Nanobody variants against a Bacillaceae tail assembly chaperone

How do you bind a surface where oily side chains sit among charged and polar ones? Covering the first kind is favorable, but burying the second costs them their water. That is the problem posed by a helical site on our target, a tail assembly chaperone from Bacillaceae.

Here is the target: MNIIDLDLLVSEPIQFKIGGEVFETPSSPSTQLVLQMVAIENKVKKAKNAEEQIHLLAEMVSLLLSQGERKVTIDEVLEKFSPVQMKKVVEVYQQKMTEINTNPN

And here is our starting nanobody: EVQLVESGGGLVKPGGSLRLSCAASGFTFYFADMAWFRQAPGKEREFVSKIEFLGSTSYADSVKGRFTISRDNAKNSLYLQMNSLRAEDTAVYYCARIIDDGGGTTYIWGQGTLVTVSS

Computed backbone of the complex, before any changes:
Amino acid sequence: MNIIDLDLLVSEPIQFKIGGEVFETPSSPSTQLVLQMVAIENKVKKAKNAEEQIHLLAEMVSLLLSQGERKVTIDEVLEKFSPVQMKKVVEVYQQKMTEINTNPN
Amino acid sequence: EVQLVESGGGLVKPGGSLRLSCAASGFTFYFADMAWFRQAPGKEREFVSKIEFLGSTSYADSVKGRFTISRDNAKNSLYLQMNSLRAEDTAVYYCARIIDDGGGTTYIWGQGTLVTVSS
């Protein structure tokens, strides 16, 4: 019996430091997380104004930072993160997923 | 790969209007700060207008009140509405993606579209 250990494809979590606090999110997202991110992204593209866009970005950050025991609400993101910081969280995460998919070791 | 493809240039009389378009691909457009630059023959490329990812805009003094930058994130497209055109607006117009990493600003350029304002 041959066991293929797919857990070896999981890399270290991504860490973000904002406001002196360190947040952690897995670098190997579940398919459910990927689908949720895509749904939010499609809404961001169709946002009609900055307020709607900011709220949707906060939803994506809340989703990404809530994948472990630390649950980060949308309200907390809006209070603690600037729009540029929200943008950077999403961009770094997307870049890391691309690196893992092209070089999983 | 990043691609920026401008269109909508042409010949127009003074006082006329044109709308330029830039189709973007190969990057996350809704996060991008975008700009228009122009280059007249024999001159350096100059800033025309900028739009930040949340929609804040700025303009060169020479075009304020006449040009309007806009974006459509659903279509991955950047626009420049040019009104009250003058002979001095004649130039090749370039769409640009702005990358600001805190240490400096860099640009990724499109191929350009020619605007000629002539009687």

Every structure and binding effect we'll discuss is computed, not measured. Numbering runs sequentially along each chain, with no antibody scheme. Each mutant is built on the best nanobody so far, which we'll call the template.

At the start, the binder's CDR1 loop sets Y30 against target E41, V44 and K45, with a hydrogen bond to E41, and F31 against target L57, K87, V90 and E91. From CDR2, F53 rests on target P83 and K87, and L54 on target Q53, I54 and P83.

1. If the binder undergoes Y30F, L54F and S56V, its complex is predicted to form far less readily. No reliable pose emerges, so we can only infer why. Position 30 loses a hydroxyl that could bond to target E41, and position 54 grows bulkier. Binder S56 has no steady contact to lose.

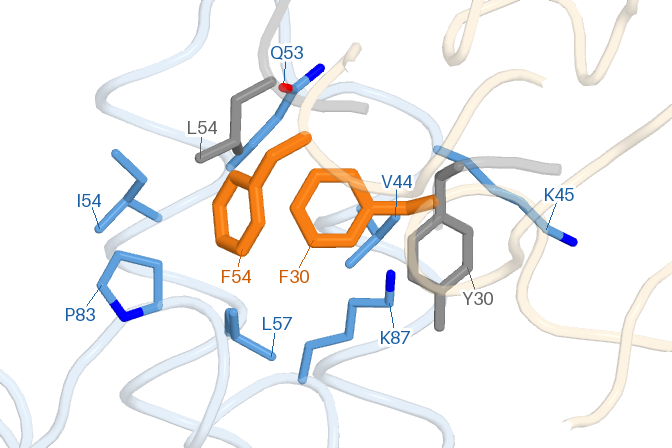
Y30F and L54F, with old side chains gray, new ones orange, and target residues including V44, K45 and I54 blue. These views use one predicted model apiece and draw its polar contacts as dashes; only those that persist from model to model count as bonds in the text.

2. With Y30I, F53W and L54W in place, the modelled binder appears to fall far short of the template. Its placement is uncertain. Isoleucine cannot replace tyrosine's hydrogen bond, and two adjacent tryptophans may crowd the surface around target P83.

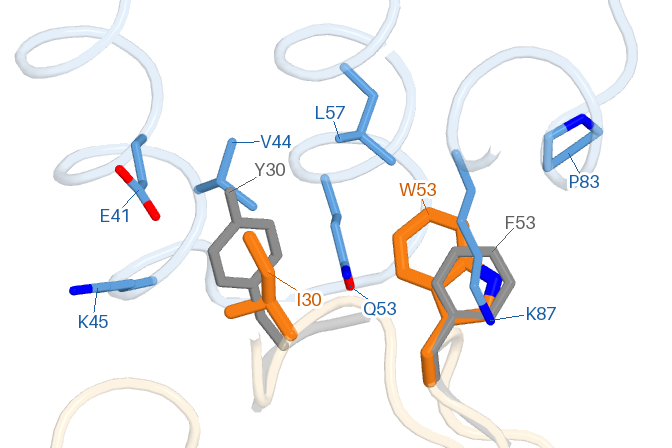
Y30I and F53W, laid onto the template's pose, near target E41, V44 and P83.

3. For the F31E, F53W and L54Q mutant, we'd expect much weaker binding than the template's. We have no dependable structure, but two hydrophobic side chains turn charged or polar, plausibly a poor match for target L57, V90 and I54.

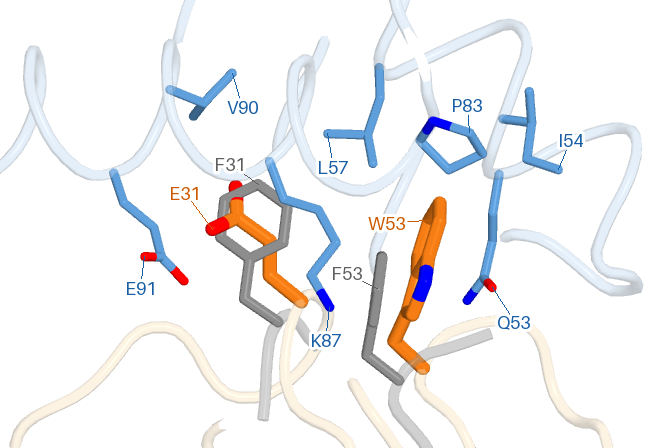
F31E and F53W near target L57, K87, V90 and E91.

4. The Y30Q, F53Q and L54M mutant shows greatly reduced predicted binding. It finds no convincing pose. Flexible glutamines probably make poor substitutes for the rings covering target V44 and P83.

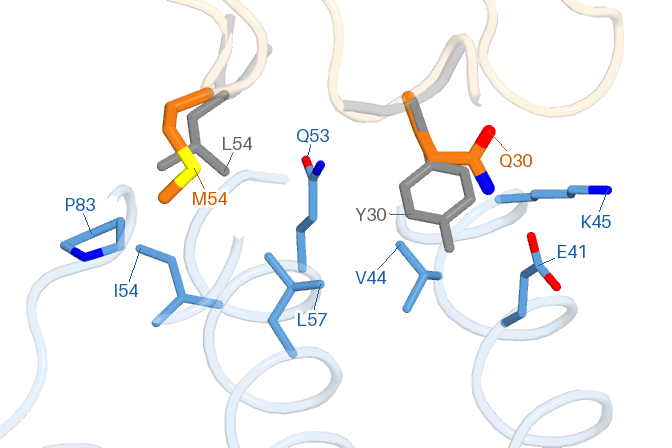
Y30Q and L54M, laid onto the template's pose, near target E41, V44 and I54.

5. If the binder undergoes T28Y, F31Q and F53W, its complex is predicted to form far more readily. In CDR1, Y28 lies against target E41 and Q94, which threonine only grazes. Q31 gives up packing on target L57, V90 and E91 but hydrogen-bonds to Q94, while the larger W53 reaches target L57. These gains may outweigh the losses, though we can't credit any single edit. All three carry forward into the new template.

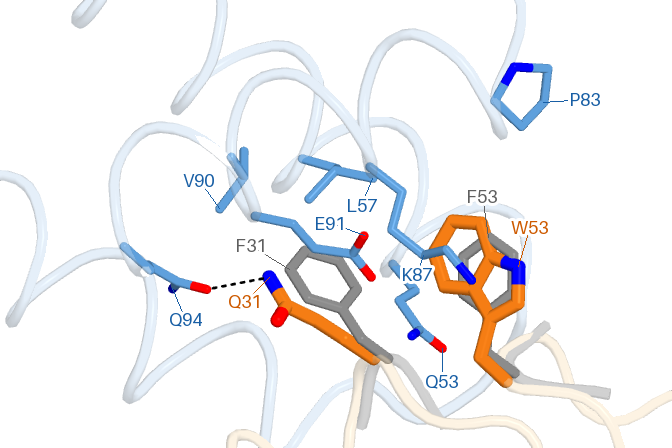
F31Q and F53W near target L57, K87 and Q94.

6. With Y28S, Y30F and W53F in place, the modelled binder appears to underperform the template badly. S28 trades packing for a hydrogen bond to target Q94, F30 touches target E41, V44 and M60, and F53 keeps tryptophan's partners. Binder Q31 loses its hold on target K87, although binder D33 gains a salt bridge there. These mixed changes don't explain so large a drop.

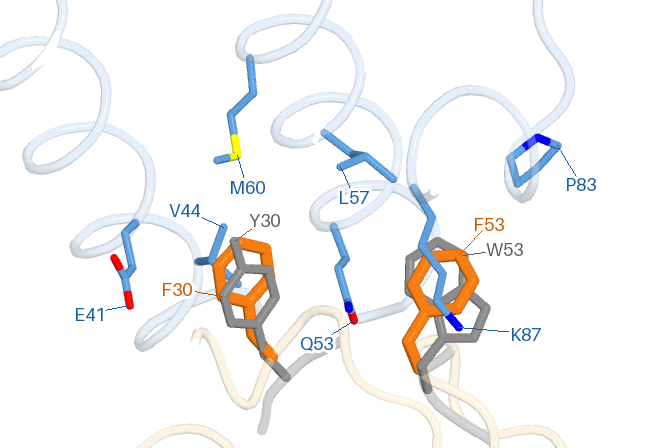
Y30F and W53F near target V44, L57, M60 and K87.

7. For the Y28T, W53L and L54M mutant, we'd expect far weaker binding than the template's. The pose is unresolved. Smaller side chains at 28 and 53 presumably cover less of target Q94 and L57.

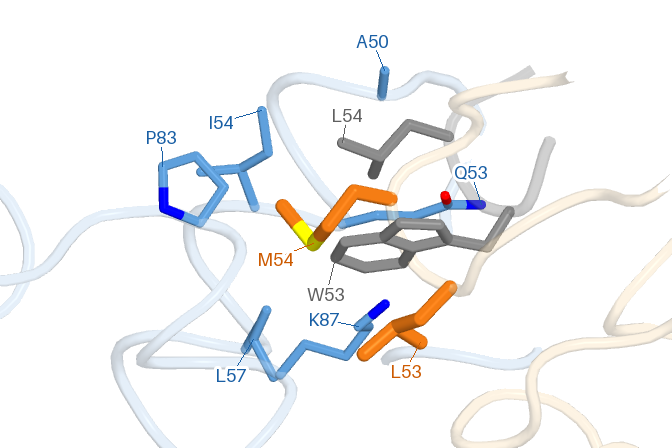
W53L and L54M near target I54, L57 and P83.

8. The Y28F, Y30P and L54V mutant shows sharply reduced predicted binding. Without a trustworthy pose, we can only suspect that proline distorts CDR1 while removing a ring from target V44, and that valine falls short of target I54.

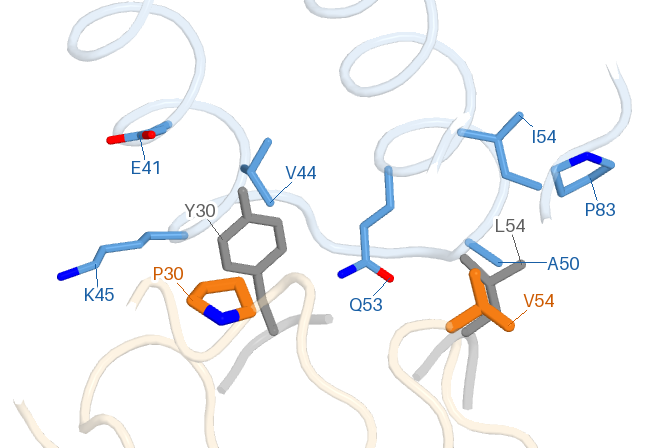
Y30P and L54V near target V44, A50 and I54.

9. If the binder undergoes Y28Q, D33Q and W53E, its complex is predicted to form much less readily. No clear arrangement emerges. Glutamate would bring a charge beside nonpolar target L57 and P83, a cost that nearby K87 may not repay. Binder D33, in CDR1, has no steady contact in this template.

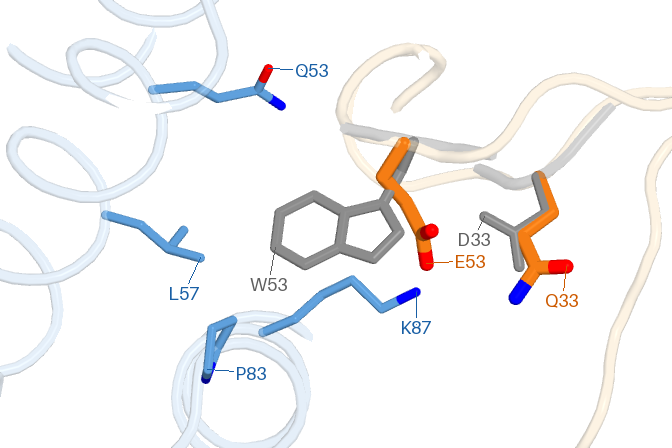
W53E and D33Q, laid onto the template's pose, near target L57, P83 and K87.

10. With Y28H, W53R and L54Y in place, the modelled binder appears to trail the template by a wide margin. We can't place it reliably, but arginine may be repelled by target K87, and tyrosine may be too large for leucine's spot.

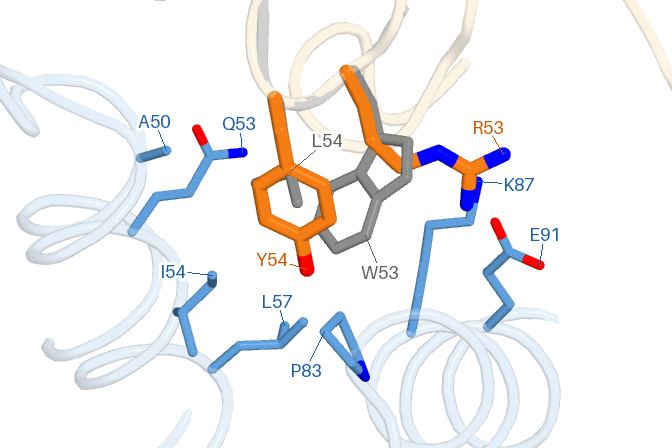
W53R and L54Y, laid onto the template's pose, near target I54, P83 and K87.

11. For the Y28S, Q31L and W53F mutant, we'd expect stronger binding than the template's. L31 keeps the backbone hydrogen bond and packing with target K87 and adds V90 and E91. Leucine plausibly suits that valine and the carbon stems of its charged neighbors. S28 hydrogen-bonds to target Q94, F53 retains tryptophan's contacts, and binder D33 gains a salt bridge to target K87. Mutant 6 shares S28 and F53, so the difference between them lies at positions 30 and 31. This mutant becomes the template.

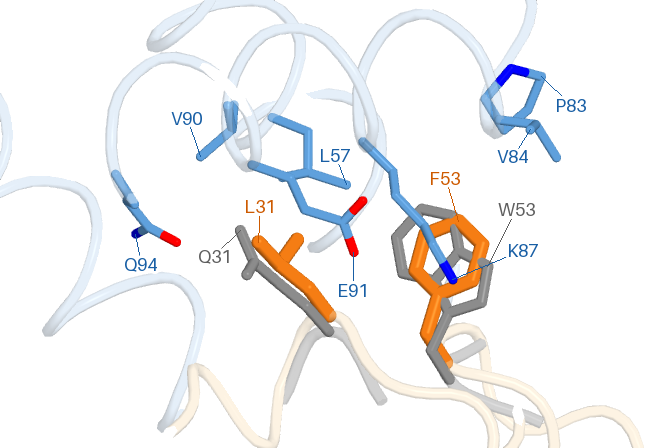
Q31L and W53F near target L57, K87, V90 and E91.

12. The Y30F, E52S and L54F mutant shows greatly reduced predicted binding. The template's Y30 hydrogen-bonds to target E41 and Q94, whereas F30 still packs but makes neither bond. F54 keeps target I54 and loses Q53 and P83. Either loss could matter. Position 52, in CDR2, has no steady target contact before or after.

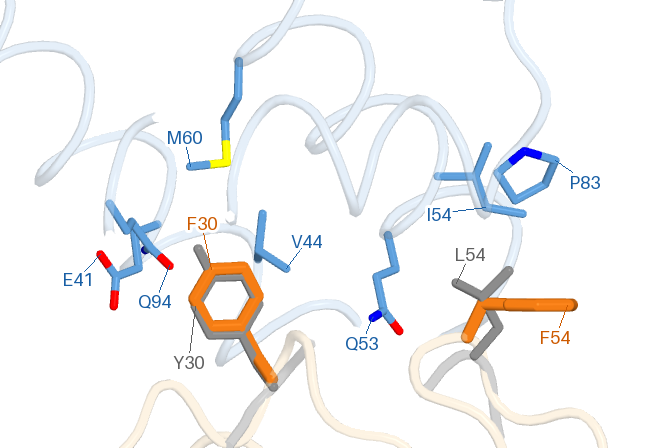
Y30F and L54F near target E41, I54, P83 and Q94.

13. If the binder undergoes S28R, Y30H and L54I, its complex is predicted to form far less readily. R28 gains a salt bridge to target E41, and H30 keeps most of tyrosine's contacts, but neither hydrogen-bonds to target Q94. Isoleucine, branching closer to the backbone, retains only target P83. The salt bridge apparently cannot offset these losses.

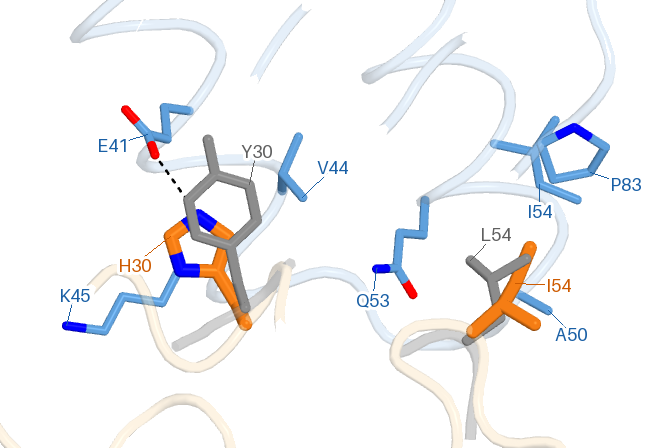
Y30H and L54I near target E41, V44 and P83.

14. With Y30F, L54F and G102L in place, the modelled binder appears to fall well behind the template. F30 preserves the packing without the hydrogen bonds, and F54 merely brushes target A50 and Q53. L102, in CDR3, finds no lasting contact, so suspicion falls on the other two edits.

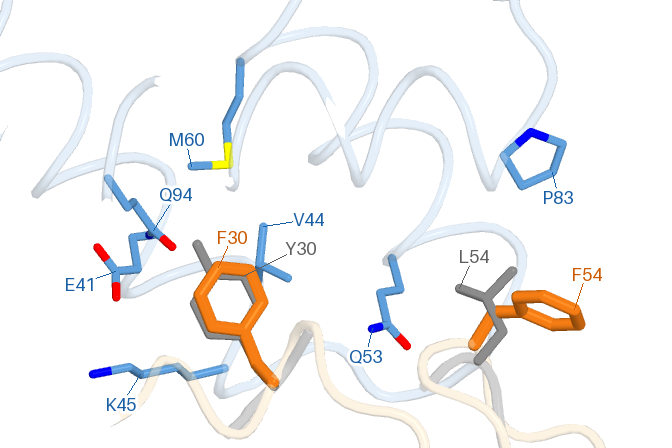
Y30F and L54F near target E41, Q53 and Q94.

15. For the Y30T, L31Y and L54T mutant, we'd expect much weaker binding than the template's. There is no credible pose to inspect. The threonines may be too short to reach target V44 and I54, while tyrosine may crowd target V90.

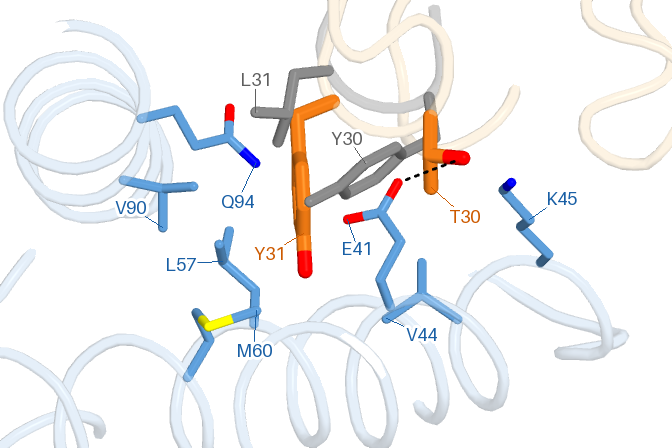
Y30T and L31Y near target E41, V44 and V90.

16. The S28N, Y30W and L31H mutant shows steeply reduced predicted binding. N28 still bonds to target Q94. W30 reaches target L57 and V90 but loses K45 and Q94, while H31 bonds to target Q94 but leaves K87 and V90. Perhaps the larger ring displaces its neighbor, though the contacts don't settle that.

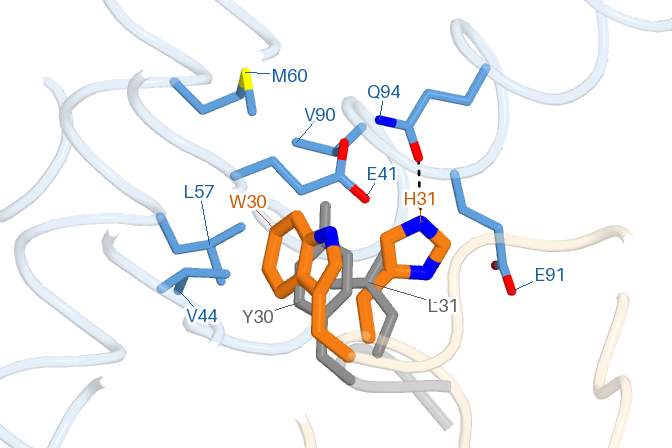
Y30W and L31H near target L57, V90 and Q94.

The best design overall is therefore mutant 11: EVQLVESGGGLVKPGGSLRLSCAASGFSFYLADMAWFRQAPGKEREFVSKIEFLGSTSYADSVKGRFTISRDNAKNSLYLQMNSLRAEDTAVYYCARIIDDGGGTTYIWGQGTLVTVSS

It differs from the start only by T28S and F31L, yet its predicted binding is far better. Confidence in its modelled interface is moderate.

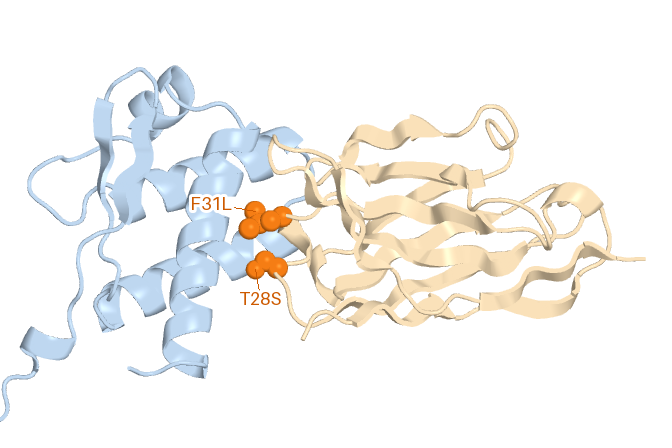
The final complex, with the target pale blue, the binder pale orange, and the changed side chains S28 and L31 as orange spheres.

So what does this target want? The predictions favor an interface carried by CDR1 and CDR2, with framework N73 resting on target K45. At binder position 30 they favor tyrosine, which packs on target V44 while hydrogen-bonding to E41 and Q94. At 31 they favor leucine against target K87, V90 and E91, supported by serine at 28 bonding to target Q94 and aspartate at 33 pairing with target K87. Position 53 suits an aromatic ring, phenylalanine or tryptophan, over target L57 and P83, and position 54 suits leucine against target Q53, I54 and P83.

The predictions discourage charged side chains at 31 or 53, and any of the replacements tried for Y30 or L54, even close relatives. Because the edits always come in groups, take these as inferences about each position.